Interviewer: What is the target?

Designer: Bacterial ribosomal protein L30, a component of the large, 50S subunit.

Interviewer: And the site?

Designer: A helical stretch, the strand that follows it, and some nearby loops. The binder is a nanobody, with three variable loops called CDR1, CDR2 and CDR3. Every structure and binding outcome here is computed, not measured.

Interviewer: The target sequence is: MAQQQHKYFEVKLVRSGLGRQQSQRKTLEGLGLTRVGRVRYFKDTPPIRGMLYKVGYLLQVTARAGEKPPSARDKARPRRGDR

The starting nanobody is: QVQLQESGGGLVQAGGSLRLSCAASGSDYIIWVMGWYRQAPGKEREFVAGIDIVRKTKYADSVKGRFTISRDNAKNTVYLQMNSLKPEDTAVYYCAVTVYLRYGGTMDDPANYDYWGQGTQVTVSS

This is the structural model for those sequences.
């Protein structure tokens, strides 16, 4: 059996959330996707799938295998070449 | 670009069962919705069943209770288990997927699907 299961999502905001319903704007804010072109990474979990699906028409979402890359908030000592 | 390949079609007697599979390849993008449509000769393509990434399903009334849609998100594969088959189920079955969500889109609207398979024939003899 292959072991290639996706473990995280790479998420890019490709259309503005301006003028959308407040719940959708708050979902984008909670995901940290406040500017078109912004890319974020999230573990594949049921709550994350629900949030992405709610605003998915504004996003490009790519499923990725392996460990999720560190976010900007992760202050551990990253190796920049890992990305 | 997503490529879709249906399999599992064939000839079966009425009351029998078949399981269709459709594997999506060539895309790293999330596949939000996977669906099955069918087209009998001389008829328009019609919705059969759909399933989204959170596994919410929708079925055409004509197949409820007999068909079950499921998906394997790791393999980007959708399945259609077809039980209690009837001659009127005879058609070419197409899988379809949504990669670009539309605001307000529904599973039973073919305009909401971005890629379509080549189709697999299902023939139910009486």
């Amino acid at each position: 059996m292959a072991q290639q299961q996706h473990k995280y999502f790479e998420v890019k905001l490709v259309r503005s959330g301006l003028g959308r319903q407040q719940s959708q704007r708050k979902t984008l804010e909670g995901l940290g996707l406040t500017r078109v072109g912004r890319v974020r990474y999230f573990k594949d979990t049921p709550p994350i799938r629900g949030m992405l699906y709610k605003v998915g028409y504004l996003l490009q979402v790519t499923a990725r295998a392996g460990e999720k890359p560190p976010s900007a908030r992760d202050k551990a000592r990253p190796r920049r070449g890992d990305r | 670009q997503v490529q879709l390949q249906e399999s599992g079609g064939g000839l079966v007697q009425a009351g029998g069962s078949l399981r269709l599979s459709c594997a999506a390849s060539g895309s790293d993008y999330i596949i939000w919705v996977m669906g099955w449509y069918r087209q009998a000769p001389g008829k328009e393509r019609e919705f059969v069943a759909g399933i989204d990434i959170v596994r919410k399903t929708k079925y055409a009334d004509s197949v409820k209770g007999r068909f079950t849609i499921s998906r394997d998100n790791a393999k980007n594969t959708v399945y259609l288990q077809m039980n209690s088959l009837k001659p009127e189920d005879t058609a070419v079955y197409y899988c379809a997927v949504t990669v670009y969500l539309r605001y307000g889109g529904t599973m039973d609207d073919p305009a909401n699907y971005d890629y379509w398979g080549q189709g697999t024939q299902v023939t139910v003899s009486s």

Numbering runs sequentially along each chain, not by an antibody scheme. Where do they meet?

Designer: In the model, CDR1 lies against the target's Phe9, Val61 and Ala63, and all three loops reach the helical stretch around its Tyr53. All replacements are in the binder. Each variant is made from the best design so far, the reference, and compared with it.

Interviewer: Take Asp28Met in CDR1. Asp28 forms a backbone-to-backbone hydrogen bond with the target's Ala63. Which is predicted to bind more tightly, variant or reference?

Designer: Neither; they look equivalent, so Asp28 stays. Methionine keeps the bond, presumably because it requires only main-chain atoms.

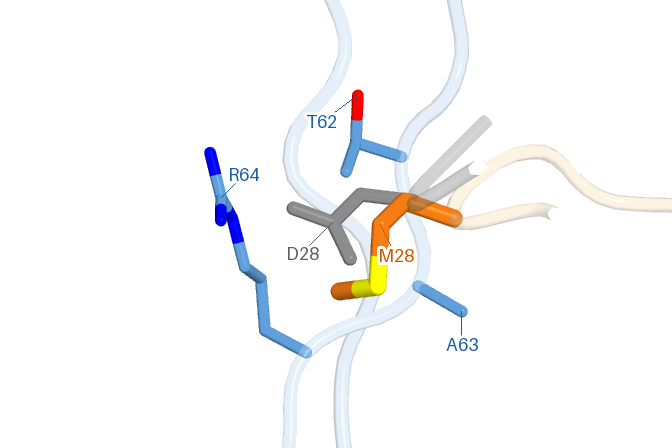
Asp28Met near the target's Thr62, Ala63 and Arg64, with the old side chain gray, the new one orange and target residues blue. Here and below, any dashes link polar atoms that lie close in one sampled model; the discussion ignores those that don't recur across predictions.

Interviewer: Consider Tyr29Ser, Ile30Tyr and Trp32Met. Tyr29 grazes the target's Val61, Ile30 rests on Phe9 and Val61, and Trp32 covers Leu52, Tyr53 and Val61. Is this a predicted gain in affinity?

Designer: No, it reduces affinity, and no reliable binding pose emerges. Losing the broad tryptophan ring while enlarging position 30 may spoil the hydrophobic fit, but the replacements can't be separated.

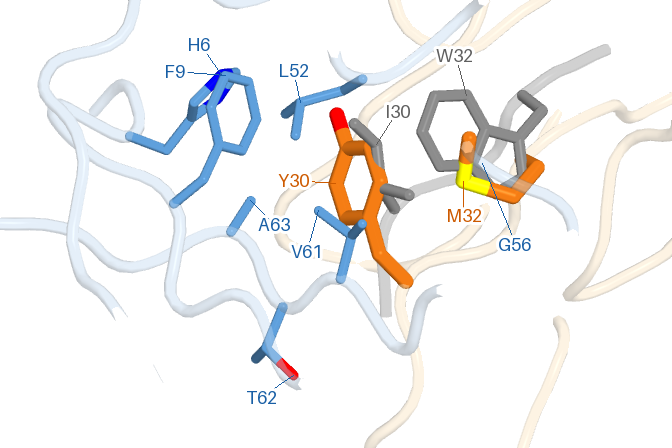
Ile30Tyr and Trp32Met near the target's Phe9, Leu52 and Val61.

Interviewer: In CDR3, Leu101 lies against the target's Tyr53, Gly56 and Tyr57. How should Leu101Ile rank in predicted binding?

Designer: Level with the reference, so leucine remains. Isoleucine reaches the same residues, and its matching size and hydrophobicity probably make it a fair substitute.

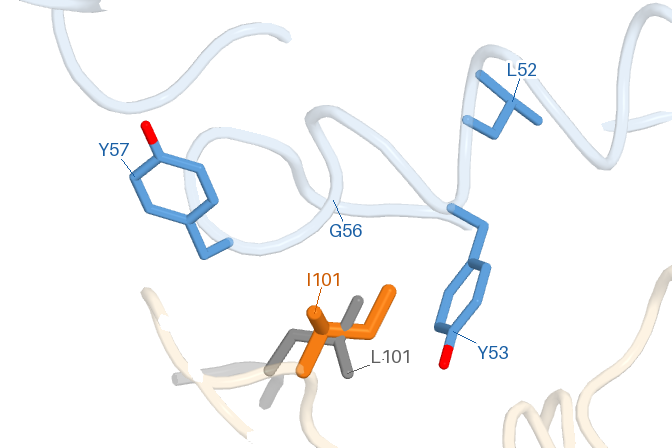
Leu101Ile beside the target's Tyr53, Gly56 and Tyr57.

Interviewer: Tyr103, also in CDR3, leans on the target's Tyr57. Compare Tyr103Glu with the reference: which is expected to bind more tightly?

Designer: The variant, which becomes the reference. Glutamate keeps the Tyr57 contact and adds a salt bridge with the target's Arg20. That pairing of opposite charges, which a neutral tyrosine can't offer, likely explains the gain.

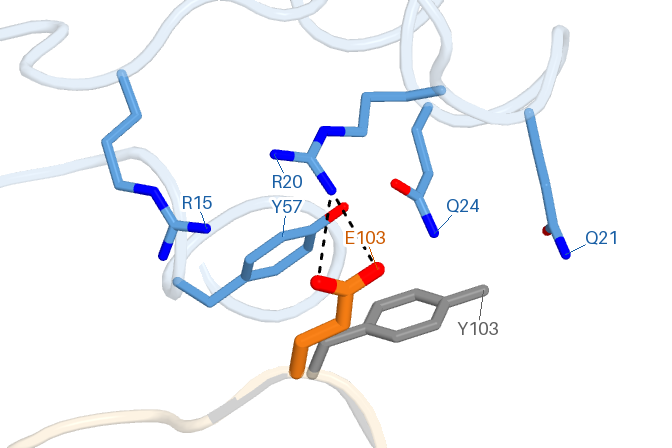
Tyr103Glu among the target's Arg15, Arg20 and Tyr57.

Interviewer: Try Asp28Ile with Ile53Gln in CDR2. In this reference, Asp28 bonds to the target's Ala63, touches Thr62 and forms a salt bridge with Arg64. Ile53 sits against the target's Arg49 and Tyr53. Does predicted affinity rise?

Designer: No, it falls sharply, and the binder has no dependable placement. One replacement removes a charge and the other makes a nonpolar contact polar. Methionine's earlier tolerance at 28 casts suspicion on Gln53, though that comparison predates the Arg64 bridge.

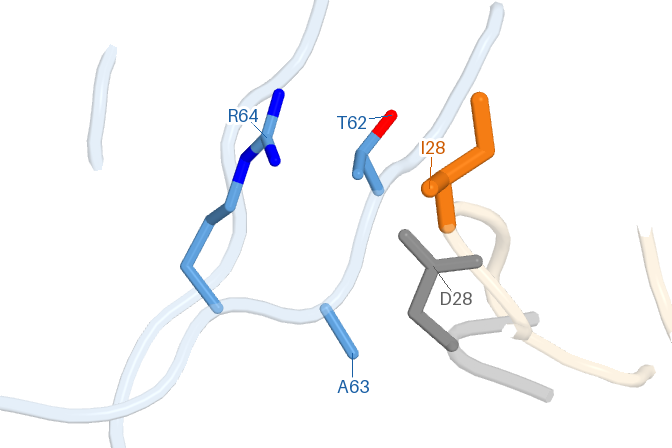
Asp28Ile near the target's Thr62, Ala63 and Arg64.

Interviewer: Back to Leu101, on the target's Tyr53, Gly56 and Tyr57. Where do the predictions place Leu101Thr?

Designer: Far below the reference, with no convincing pose. Threonine branches next to the backbone, as the tolerated isoleucine does, so its shorter reach and polar hydroxyl are the likelier problems.

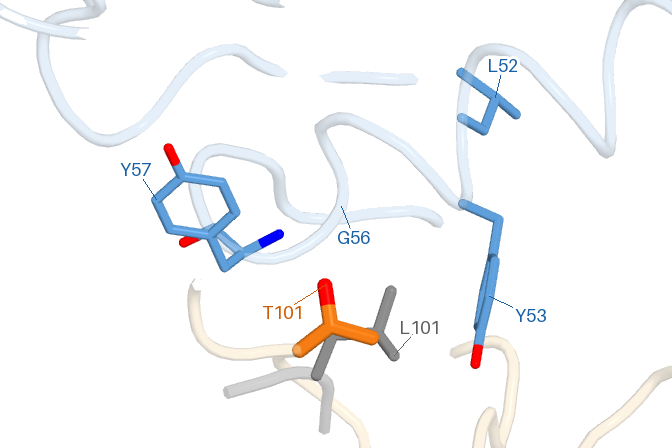
Leu101Thr beside the target's Tyr53, Gly56 and Tyr57.

Interviewer: Asp109 in CDR3 has no lasting contact with the target. Is Asp109Asn or the reference the tighter predicted binder?

Designer: They look equivalent, and the aspartate stays. Asparagine makes no consistent contact either, so this charge seems to matter little to the interface.

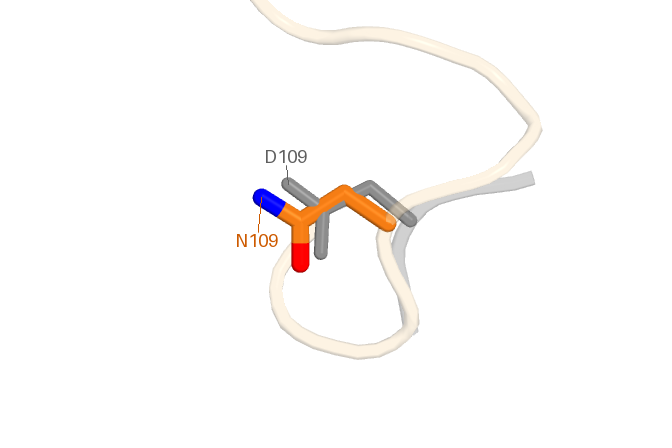
Asp109Asn, with no target residue close enough to be drawn.

Interviewer: Now Ile53Gln, Val54Thr and Leu101Phe. Ile53 touches the target's Arg49 and Tyr53, Val54 its Tyr53, and Leu101 its Tyr53, Gly56 and Tyr57. Is affinity expected to improve?

Designer: No, it drops steeply, leaving no trustworthy pose. All three adjoin the target's Tyr53. Added polarity in CDR2 or a bulky ring at 101 could each disturb that packing.

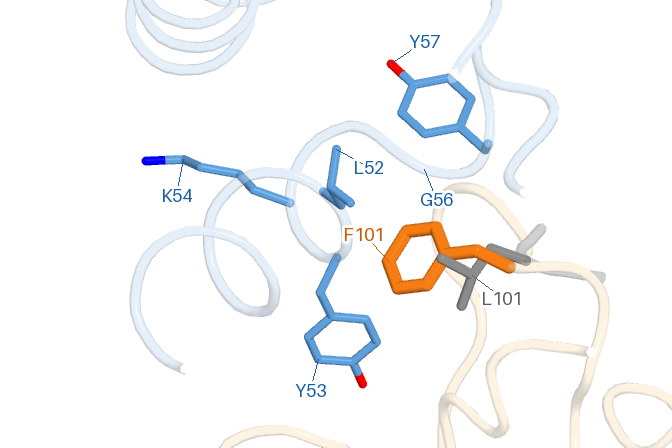
Leu101Phe, laid onto the reference's pose, near the target's Tyr53, Gly56 and Tyr57.

Interviewer: Take Tyr29Glu with Ile30Leu. Tyr29 has no stable contact in this reference, while Ile30 rests on the target's Phe9 and Val61. How should the pair rank in predicted binding?

Designer: Far above the reference, and both are carried forward. Leu30 keeps those contacts and adds a backbone hydrogen bond with Val61. Glu29 just brushes the target's Gln60, Val61 and Thr62. The binder's Trp32 gains Gly56, while Leu101 loses Tyr57. CDR1 may settle more closely along the target's strand, though neither replacement can take the credit alone.

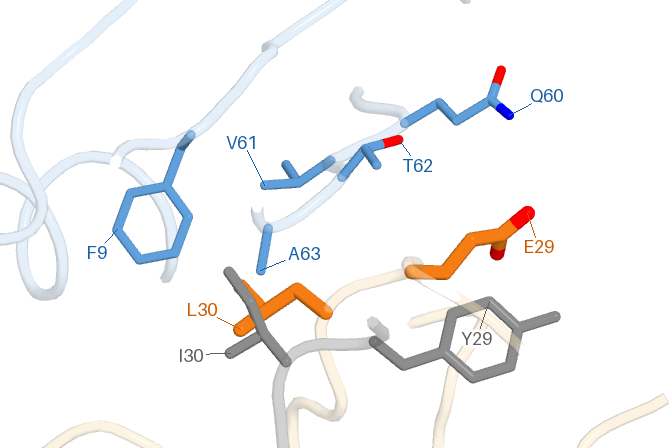
Ile30Leu and Tyr29Glu along the target's Phe9, Gln60, Val61 and Thr62.

Interviewer: So Leu30 has the target's Phe9 and Val61, plus that backbone bond. Which should bind more tightly in the model, Leu30Thr or the reference?

Designer: The reference, by a wide margin; the variant finds no reliable pose. Threonine could in principle make the same backbone bond, which suggests that hydrophobic bulk is what holds the loop there.

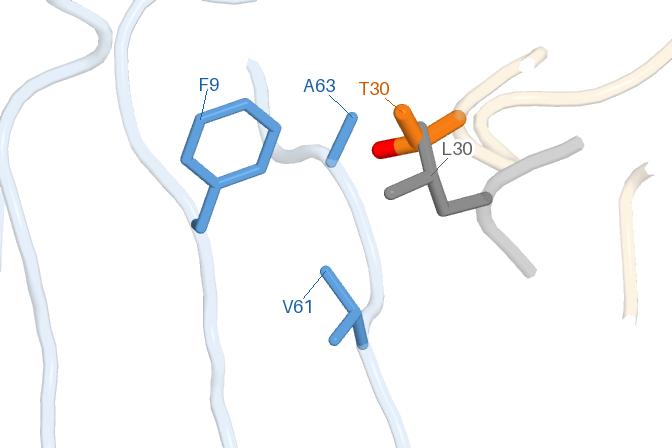
Leu30Thr near the target's Phe9, Val61 and Ala63.

Interviewer: Consider Asp28Tyr, Ile53Leu and Val54Leu. Asp28 pairs with the target's Ala63 and Arg64, Ile53 touches Arg49 and Tyr53, and Val54 now touches Arg49. Is this a predicted gain?

Designer: No, a large loss. Tyr28 gives up both interactions and only skims the target's Thr62. The binder's Leu53 loses Tyr53, although Leu54 reaches Arg49, Gly50 and Tyr53. The binder's Arg55 also comes close to the target's Arg49. Lost anchoring and repulsion between positive charges probably outweigh the extra packing.

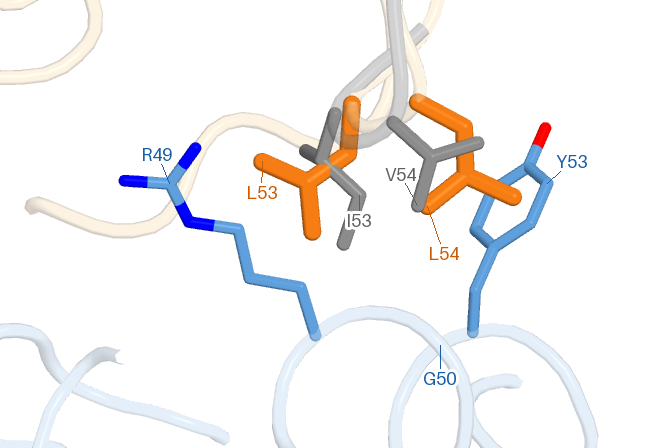
Val54Leu and Ile53Leu against the target's Arg49, Gly50 and Tyr53.

Interviewer: In CDR2, Asp52 both hydrogen-bonds to and lies against the target's Tyr53, and Val54 touches its Arg49. How does Asp52Asn with Val54Gly rank in the predictions?

Designer: Far below the reference. Asn52 keeps the packing without the hydrogen bond, Gly54 makes no lasting contact, and the binder's Arg55 again approaches Arg49. Glycine removes a side chain and may loosen the loop, but this pair doesn't isolate the cause.

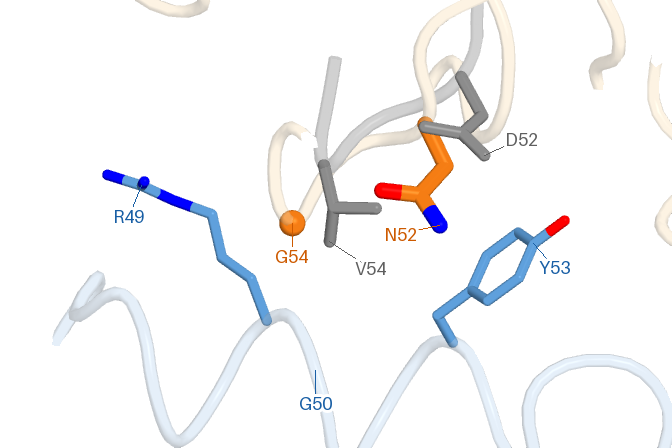
Asp52Asn and Val54Gly near the target's Arg49, Gly50 and Tyr53.

Interviewer: Now Ile31Leu, Val33Leu and Asp52Asn. Ile31 has no regular contact, Val33 grazes the target's Tyr53, and Asp52 touches and hydrogen-bonds to it. Which has the tighter predicted binding, variant or reference?

Designer: The variant, and all three are kept. Leu31 stays out of contact, while the longer Leu33 settles against Tyr53. That packing may offset both the hydrogen bond Asn52 loses and a new approach of the binder's framework Arg71 to the target's Arg49. Since asparagine is tolerated here, Gly54 looks the likelier cause of the previous loss.

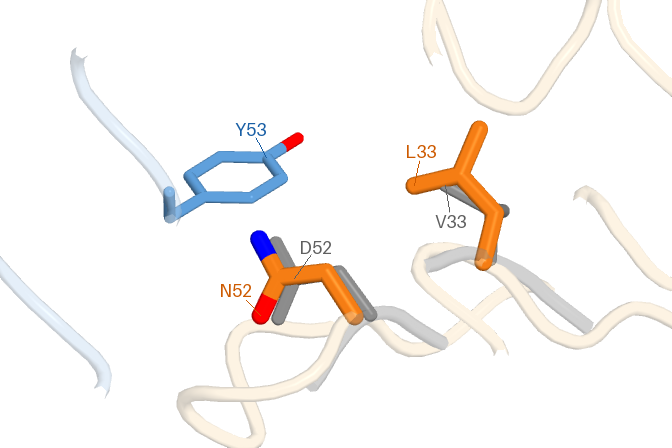
Asp52Asn and Val33Leu around the target's Tyr53.

Interviewer: Take Asn52Lys with Leu101Val. Asn52 lies on the target's Tyr53, and Leu101 on Tyr53 and Gly56. Does computed affinity improve?

Designer: No, it declines heavily, with no credible pose. Lysine brings positive charge toward a helix bearing Arg49, and valine shortens the reach at 101. Either could be responsible.

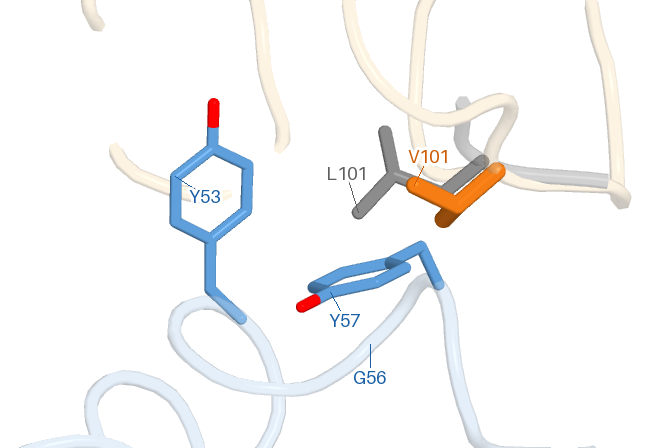
Leu101Val beside the target's Tyr53, Gly56 and Tyr57.

Interviewer: What about Leu30Trp with Leu101Trp? Leu30 holds the target's Phe9 and Val61, and Leu101 its Tyr53 and Gly56. Where is the variant predicted to rank?

Designer: Far below the reference, without a settled pose. Both positions stay hydrophobic, so tryptophan is probably too large for at least one.

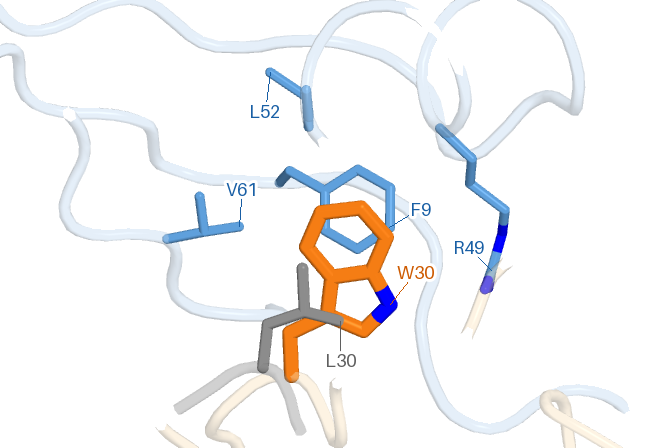
Leu30Trp near the target's Phe9, Leu52 and Val61.

Interviewer: Compare Asp28Trp plus Leu30Phe with the reference. Asp28 engages the target's Ala63 and Arg64, and Leu30 its Phe9 and Val61. Which is modelled as the tighter binder?

Designer: The reference, by far. Trp28 keeps the Ala63 bond and touches the target's Ala65, but the salt bridge is gone. Phe30 keeps its packing yet loses the backbone bond to Val61, and the binder's Leu33 leaves Tyr53. The larger rings may push CDR1 out of position.

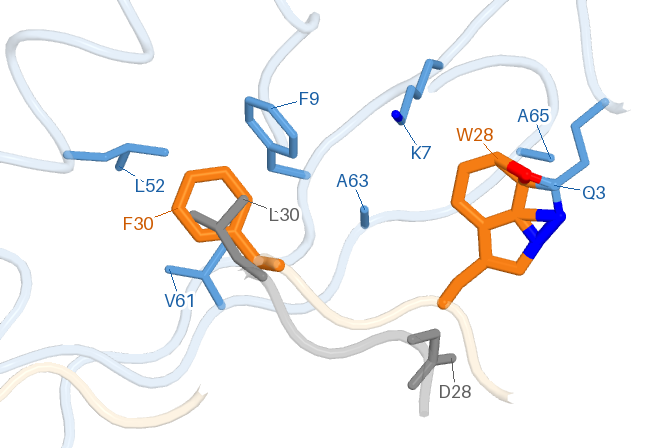
Leu30Phe and Asp28Trp near the target's Phe9, Val61, Ala63 and Ala65.

Interviewer: Try Trp32Tyr, Asn52Lys and Ile53Leu. Trp32 spans the target's Leu52, Tyr53, Gly56 and Val61. Asn52 touches Tyr53, and Ile53 touches Tyr53 and Arg49, now with a backbone hydrogen bond to the latter. Is a gain in affinity predicted?

Designer: No, affinity falls steeply, and the pose is uncertain. Tyrosine offers less hydrophobic surface than tryptophan, but Lys52 and Leu53 have each appeared in another much weaker variant, so the cause stays open.

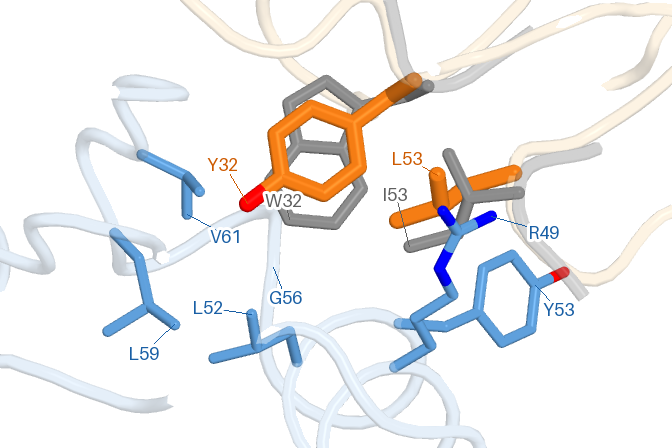
Trp32Tyr and Ile53Leu near the target's Arg49, Leu52, Tyr53 and Val61.

Interviewer: Consider Leu30Asn, Leu101Phe and Glu103Tyr. Leu30 rests on the target's Phe9 and Val61, Leu101 on Tyr53 and Gly56, and Glu103 touches Tyr57 and pairs with Arg20. How should this rank in predicted binding?

Designer: Far below the reference, with no reliable pose. It reverses the favorable glutamate replacement, makes position 30 polar and enlarges 101. All three could contribute.

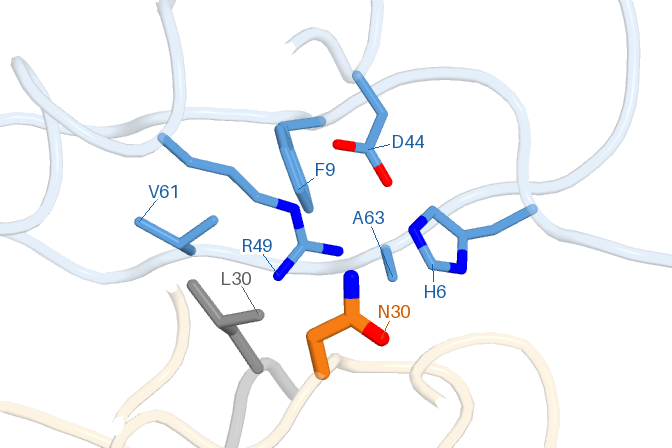
Leu30Asn, laid onto the reference's pose, near the target's Phe9, Val61 and Ala63.

Interviewer: Which design comes out best overall?

Designer: The one carrying Tyr29Glu, Ile30Leu, Ile31Leu, Val33Leu, Asp52Asn and Tyr103Glu. Its predicted binding is far better than the starting nanobody's, and its interface is modelled with confidence.

Its sequence is: QVQLQESGGGLVQAGGSLRLSCAASGSDELLWLMGWYRQAPGKEREFVAGINIVRKTKYADSVKGRFTISRDNAKNTVYLQMNSLKPEDTAVYYCAVTVYLREGGTMDDPANYDYWGQGTQVTVSS

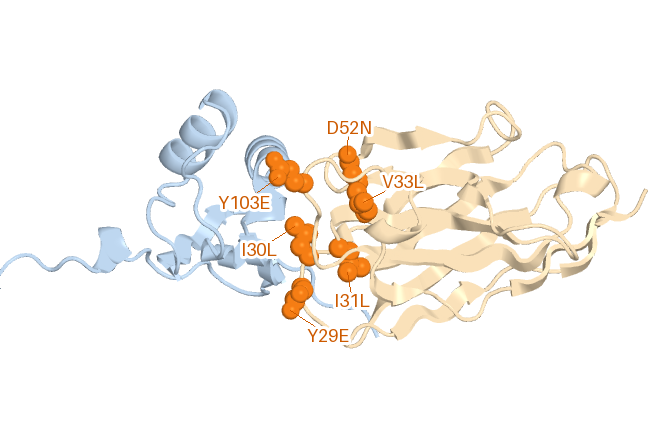
The whole final complex, with the target pale blue, the binder pale orange and side chains that differ from the start as orange spheres.

Interviewer: What does this target want from a binder?

Designer: The predictions favor well-fitted hydrophobic side chains flanked by acidic ones. Along the target's strand, the binder's Leu30 covers Phe9 and Val61, and the backbones of positions 28 and 30 bond to Ala63 and Val61. Trp32 links that strand to the helical stretch. Around the target's Tyr53 sit the binder's Leu33, Asn52, Ile53 and Leu101, with Val54 against Arg49. At the edges, Glu103 meets the target's Arg20 and Asp28 its Arg64, with firmer evidence for the glutamate.

Interviewer: And what should a design avoid?

Designer: Most clearly, a small polar residue such as threonine at 30 or 101, since each alone causes a large predicted loss. The combined variants also argue, less decisively, against aromatic rings at those positions, replacing Trp32 or Ile53, glycine at 54, and more positive charge near the target's Arg49.